The target was a YD repeat-containing protein from Pseudomonadota.

Target sequence: MAEEPSGTCRYFVTYSGVKLPLRLLNELDASQLENRNTYFRGYFDDQDHLVKLQKIVYSEIEMEHRYTYQSDGRLKHAEIIDAEGEVTAMAFD

Starting minibinder sequence: MKLIGVKKDGKLYIIIIYDSEDEYEKLAEKIIKLVFKKLGDLNLEMDQLLPQIIDGKVYDIFIVENNGYLTFKITEEVIKKVDPSVEIEIIN

Every structure and every effect on binding described here came from computation, not from experiment.

## Step 1: D47S and L50I

In the binder, D47 formed a salt bridge with target K55, while loop residue L50 packed against target Y15 and hydrogen-bonded to it through the backbone. Changing both was predicted to destabilize the complex, and the starting design remained the parent sequence. The variant could not be placed reliably. Losing the charge pair or moving the side-chain branch closer to the backbone may have been responsible.

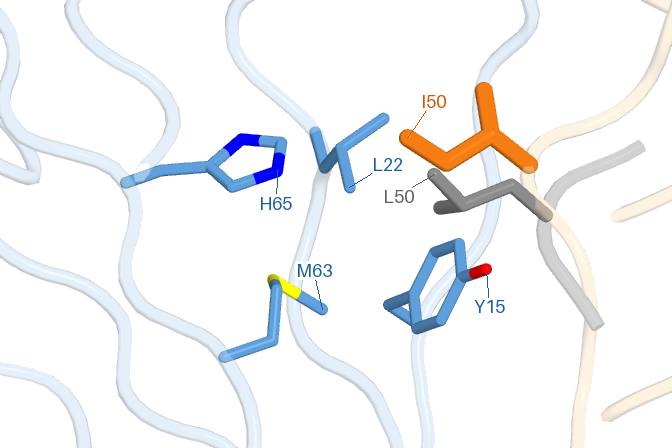
L50I near target Y15, L22, M63 and H65, with the old side chain in gray, the new one in orange and target residues in blue. Dashes in these pictures mark polar contacts in a single prediction; the discussion ignores those that don't recur across predictions.

## Step 2: Y24F and D47V

Y24, in the binder's first helix, lay against target G17 and V18 and hydrogen-bonded to the G17 backbone; D47 paired with target K55. The variant was inferior by the score and was dropped. Its position was uncertain, but phenylalanine lacks the hydroxyl and valine the charge that these polar contacts would require.

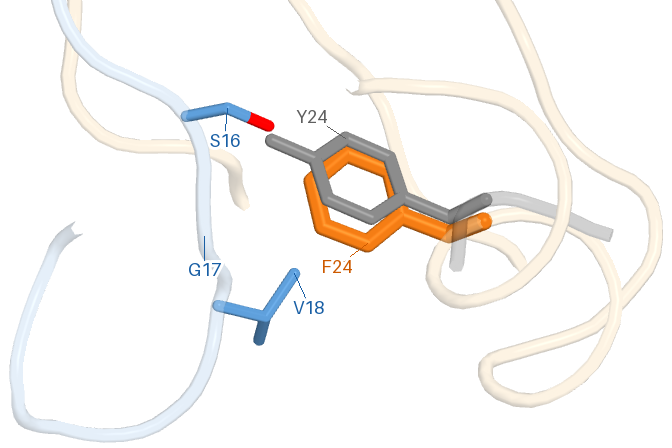
Y24F beside target S16, G17 and V18.

## Step 3: K26E, F36Y and I61Y

Of these binder residues, only F36 in the first helix touched the target consistently, at V13 and T14. The changes were predicted to stabilize the complex greatly, giving a new parent sequence. Y36 kept the same partners, E26 and Y61 made no lasting contact, and binder E45 gained a hydrogen bond to the target N37 backbone. Tyrosine may suit a partly polar surface, but these contacts did not account for so large a gain.

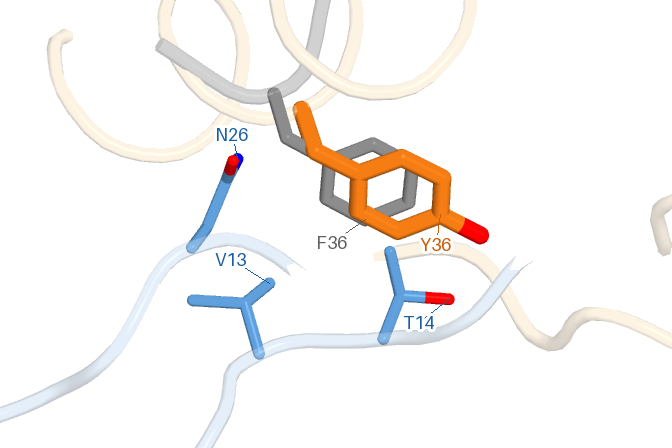
F36Y with target V13, T14 and N26.

## Step 4: N43Y, E45K, L50K and I53L

Binder E45 hydrogen-bonded to the backbone of target N37 and T38, L50 met target Y15, and I53 rested on target V18; N43 had no regular partner. The variant was predicted to bind far more weakly and was discarded. No dependable arrangement emerged. Lysine cannot accept hydrogen bonds as glutamate does, which offered one possible explanation among four changes.

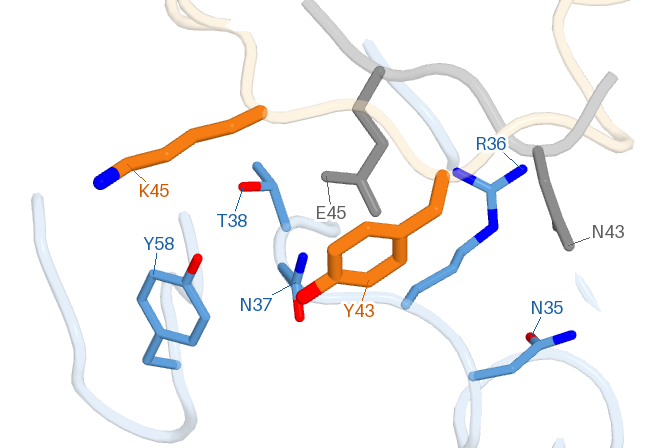
E45K and N43Y, overlaid on the earlier design's pose, near target N35, R36, N37, T38 and Y58.

## Step 5: E25M, Q48F and P51V

Binder Q48 hydrogen-bonded to target T14 and the Y15 backbone and packed against Y15. P51 contacted target V18, which E25 only grazed. By the score this variant was far inferior, so the parent sequence stood. With the binding geometry unresolved, a poor fit of the bulky F48 or a looser loop without P51 could only be suspected.

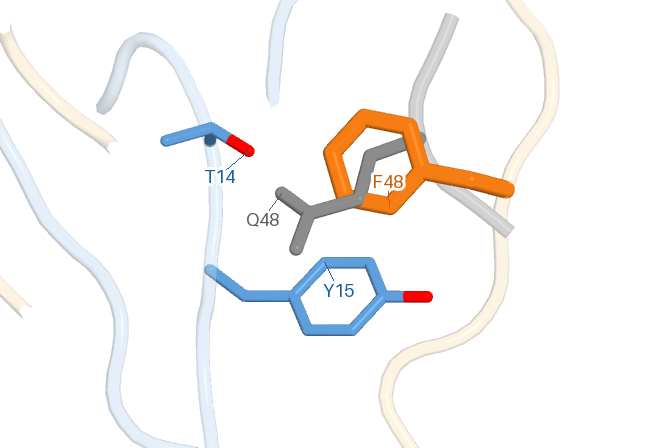
Q48F beside target T14 and Y15.

## Step 6: K33E and I53E

Binder K33 lay against target L25 and made a backbone hydrogen bond to target N26, while I53 covered target V18. Weaker binding was predicted, and neither change was kept. E33 preserved its contacts and also packed on target N26, and binder E21 reached target K19. E53, however, scarcely met V18, suggesting that a carboxylate was a poor substitute for hydrophobic packing.

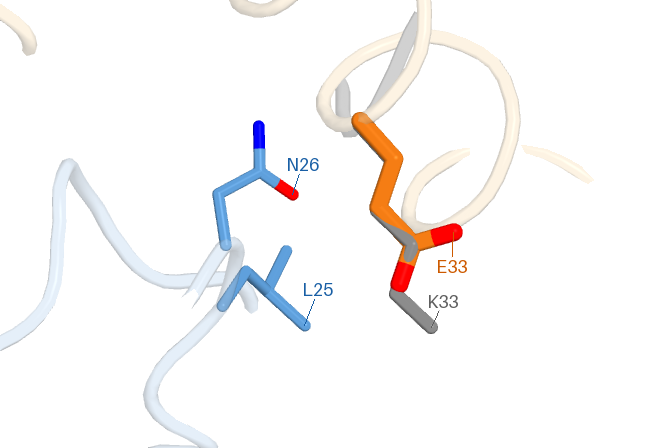
K33E next to target L25 and N26.

## Step 7: E25D, I53E and F72D

Binder E25 brushed target V18 and I53 packed against it; F72, in the second helix, had no steady target contact. The changes were predicted to destabilize the complex severely and were rejected. The model gave no trustworthy placement. Beyond the likely cost at position 53, replacing an aromatic residue with aspartate may have disturbed the binder's own fold.

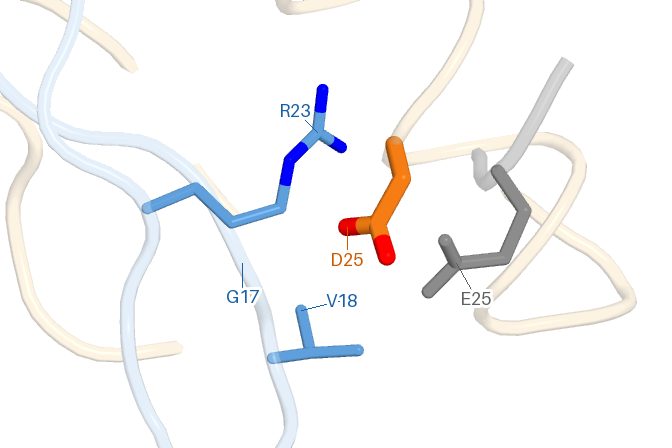
E25D near target G17, V18 and R23.

## Step 8: K30E and Q48P

Binder K30 had no consistent partner, whereas strand residue Q48 hydrogen-bonded to target T14 and Y15. The variant was superior by the score and became the parent sequence. E30 likewise made no stable contact. P48 packed against target Y15 and F40 and made a backbone hydrogen bond to target K55, although binder D47 now approached the like-charged target E62. Proline's compact ring, nestled against two aromatics, may have outweighed the lost glutamine bonds, but K30E could also have contributed.

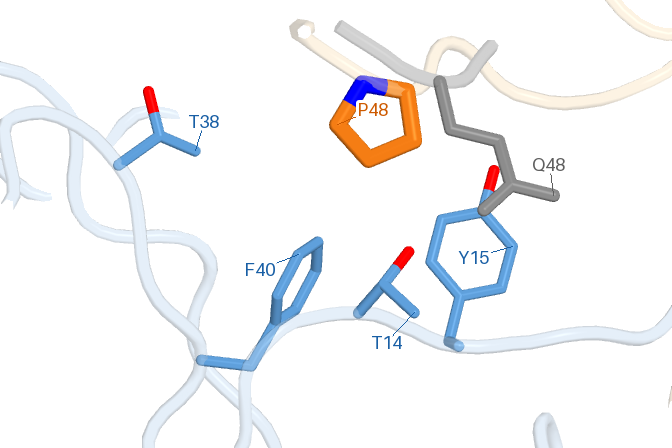
Q48P among target T14, Y15, T38 and F40.

## Step 9: G40D and L50P

G40, in the binder's first helix, made no lasting contact. L50 packed against target Y15 and M63 and had a backbone hydrogen bond to Y15. Tighter binding was predicted, and both changes were carried forward. D40 formed a salt bridge with target R36, while P50 only skimmed Y15. The new charge pair, perhaps with a stiffer loop, apparently compensated for the lost contacts.

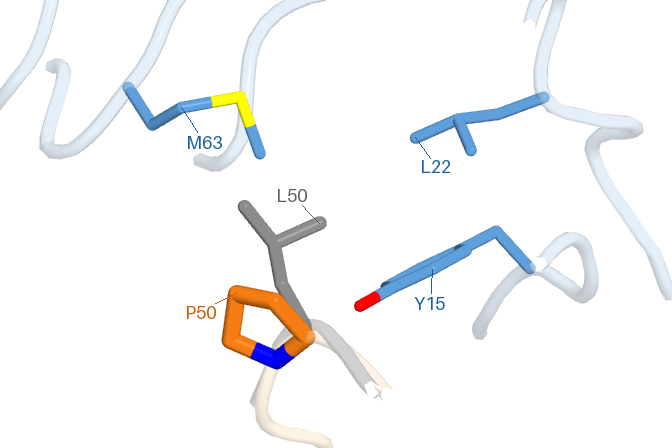
L50P near target Y15, L22 and M63.

## Step 10: E29D, F62S, V64P and I90L

Binder E29 paired with target R23 and lay against target L25; the other three residues had no regular contacts. Together the changes were predicted to stabilize the complex, and they entered the parent sequence. D29 retained the salt bridge and added a hydrogen bond to target S16, so the shorter acid seemed well placed to serve both. The other new residues stayed out of steady contact, but binder K33 gained packing on target N26, and binder E65, next to P64, bonded to target Y58.

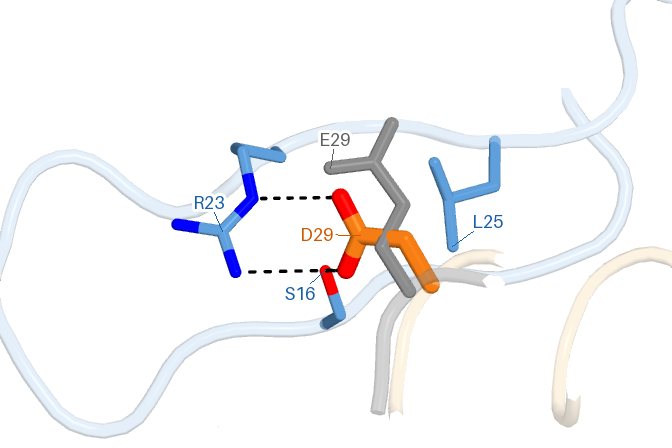
E29D with target S16, R23 and L25.

## Step 11: D29Y and E65D

Binder D29 engaged target S16 and R23, and loop residue E65 hydrogen-bonded to target N37 and Y58. This pair proved inferior by the score and was set aside. Y29 packed against R23 and L25 without either polar bond, and D65 reached only N37. Binder E25 also lost its salt bridge to R23, and K33 its packing on target L25 and N26. Aromatic bulk seemed unable to replace the polar network.

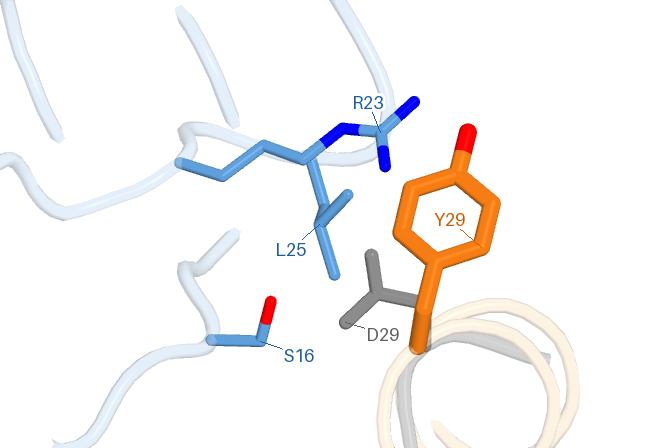
D29Y beside target S16, R23 and L25.

## Step 12: E25Q, E45L and L49F

Binder E25 paired with target R23. E45 lay along target R36 and N37 and bonded to the N37 and T38 backbone, while L49 made a backbone hydrogen bond to target Y15. The variant was predicted to bind much more weakly and was not retained. F49 kept its bond, but Q25 and L45 merely grazed the target, and binder E65 lost target Y58. Removing the two carboxylates was the likeliest cause.

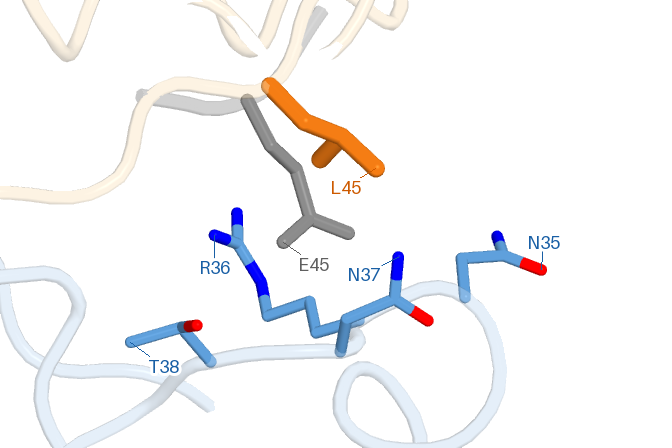
E45L near target N35, R36, N37 and T38.

## Step 13: P48Y, P50F and I53E

Binder P48 contacted target Y15, F40 and K55, P50 lightly touched Y15, and I53 packed on target V18. Destabilization of the complex was predicted, leaving the parent sequence unchanged. F50 gained a backbone bond to Y15 and packing on target L22, but Y48 kept only Y15, and E53 lost V18. Binder E21 picked up contacts while E45 and E65 shed some. Losses at positions 48 and 53 probably exceeded the gains.

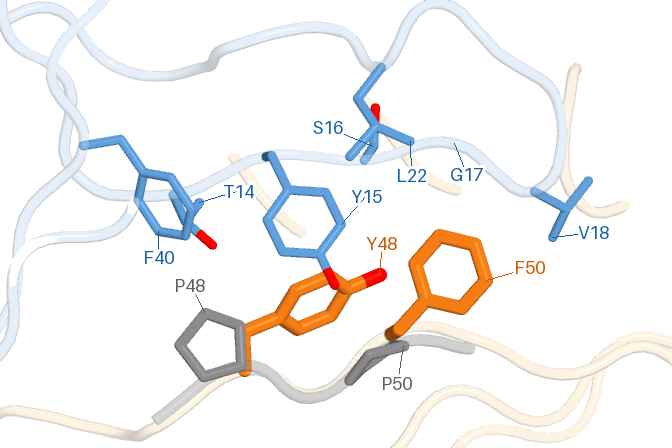
P48Y and P50F with target T14, Y15, S16, G17, V18, L22 and F40.

## Step 14: P51M and E65N

Binder P51 rested on target V18, and E65 bonded to target N37 and Y58. The variant was about equal by the score, so the parent sequence was kept. M51 held V18 and added packing and a backbone bond to target Y15, whereas N65 hardly reached N37. Binder E45 traded its bond to target T38 for another to N37. Gains and losses may have cancelled.

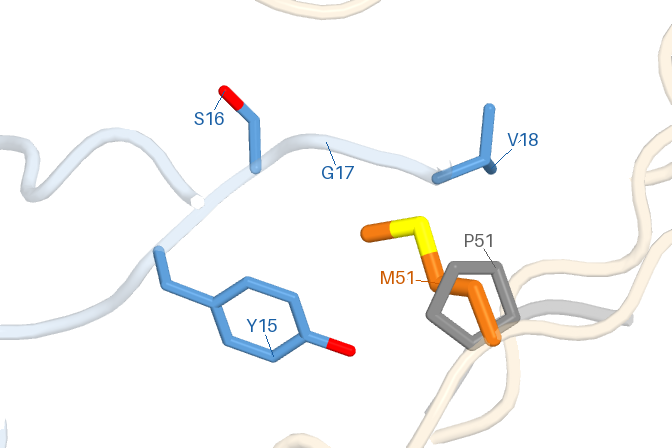
P51M beside target Y15, S16, G17 and V18.

## Step 15: D29E, Y36N, L49T and P50F

Binder D29 engaged target S16 and R23, Y36 covered target V13 and T14, and L49 and P50 adjoined target Y15. Far weaker binding was predicted, and the variant was abandoned. E29 kept R23 but exchanged the S16 bond for packing on L25. N36 and T49 retained their partners, and F50 bonded to Y15 and reached target L22. Losing the S16 bond and the ring at position 36 may have mattered, though the contacts explained little of the drop.

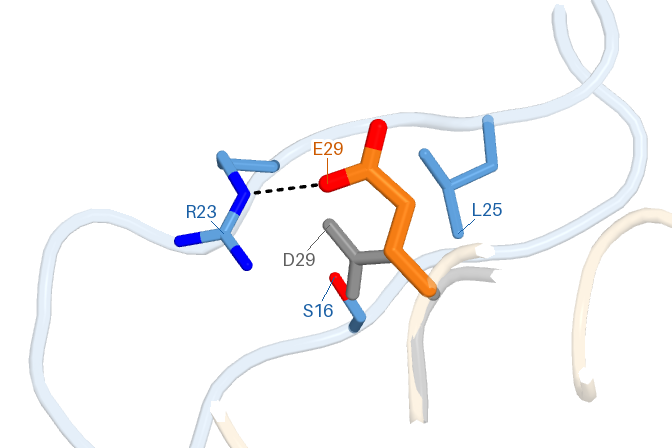
D29E near target S16, R23 and L25.

## Step 16: I32V and E45D

I32, in the binder's first helix, packed against target S16 and L25; E45 packed on target R36 and N37 and bonded to the N37 and T38 backbone. The changes were predicted to destabilize the complex and were not adopted. V32 reached only L25, and D45 kept the hydrogen bonds without the packing. Each side chain was one carbon shorter, suggesting that reach mattered alongside chemistry.

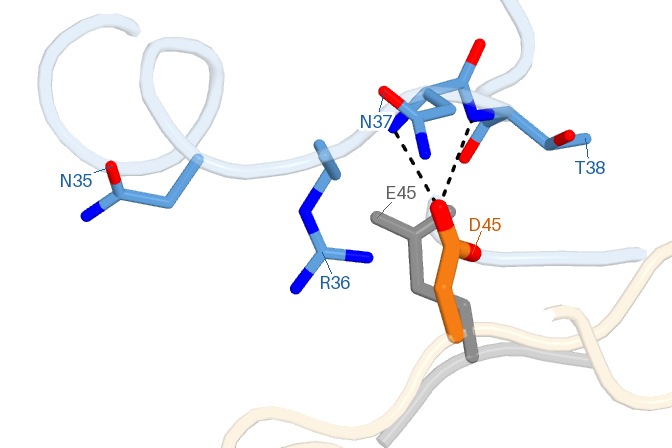
E45D with target N35, R36, N37 and T38.

## Step 17: Y36Q, D40G, L49D and L70S

Binder Y36 covered target V13 and T14, D40 paired with target R36, and L49 bonded to target Y15 through the backbone; L70 had no steady partner. The score rated the variant far inferior, and the parent sequence remained. Q36 and D49 kept their contacts, but G40 lost the salt bridge, and binder E65 lost target Y58. Those losses, less surface at position 36 or a fold weakened by S70 could each have contributed.

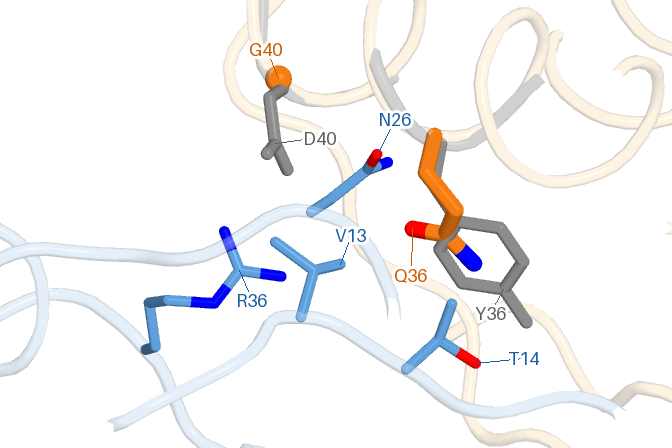
Y36Q and D40G near target V13, T14, N26 and R36.

## The resulting design

The best design came from step 10 and carried the changes of steps 3, 8, 9 and 10. It was far superior to the start by the score, with a confidently predicted interface.

Final sequence: MKLIGVKKDGKLYIIIIYDSEDEYEELADEIIKLVYKKLDDLNLEMDPLPPQIIDGKVYDYSIPENNGYLTFKITEEVIKKVDPSVEIELIN

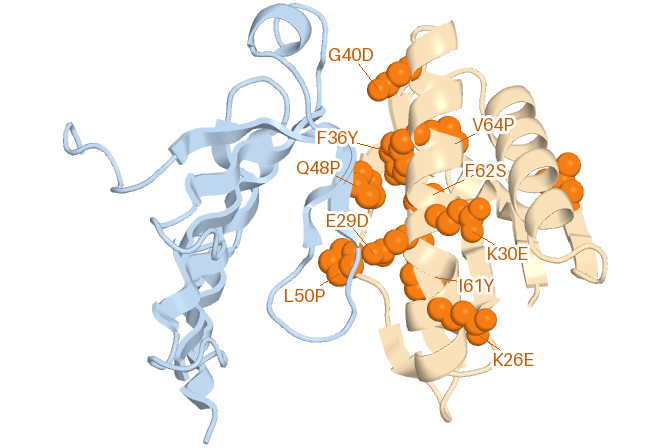
The whole final complex, with the target in pale blue, the binder in pale orange and side chains that differ from the start as orange spheres.

The predictions favored acidic binder residues facing the target's basic and polar groups: E21 at K19, E25 at R23, D29 at R23 and S16, D40 at R36, and D47 at K55, despite nearby E62. Binder E45 supplied a long acid for the target N37 and T38 backbone, and E65 another for N37 and Y58.

The favored packing placed binder Y24 at target G17 and V18, I32 at S16 and L25, K33 at L25 and N26, Y36 at V13 and T14, and a compact P48 at Y15 and F40. Binder P51, I53 and V58 gave target V18 a hydrophobic cover, while position 49 held target Y15 through its backbone.

The predictions argued against removing the interface carboxylates, shortening positions 32 and 45, or placing an acid at 53, a large aromatic at 48 or a smaller polar residue at 36. Because every step combined changes, these preferences remained inferences about individual positions.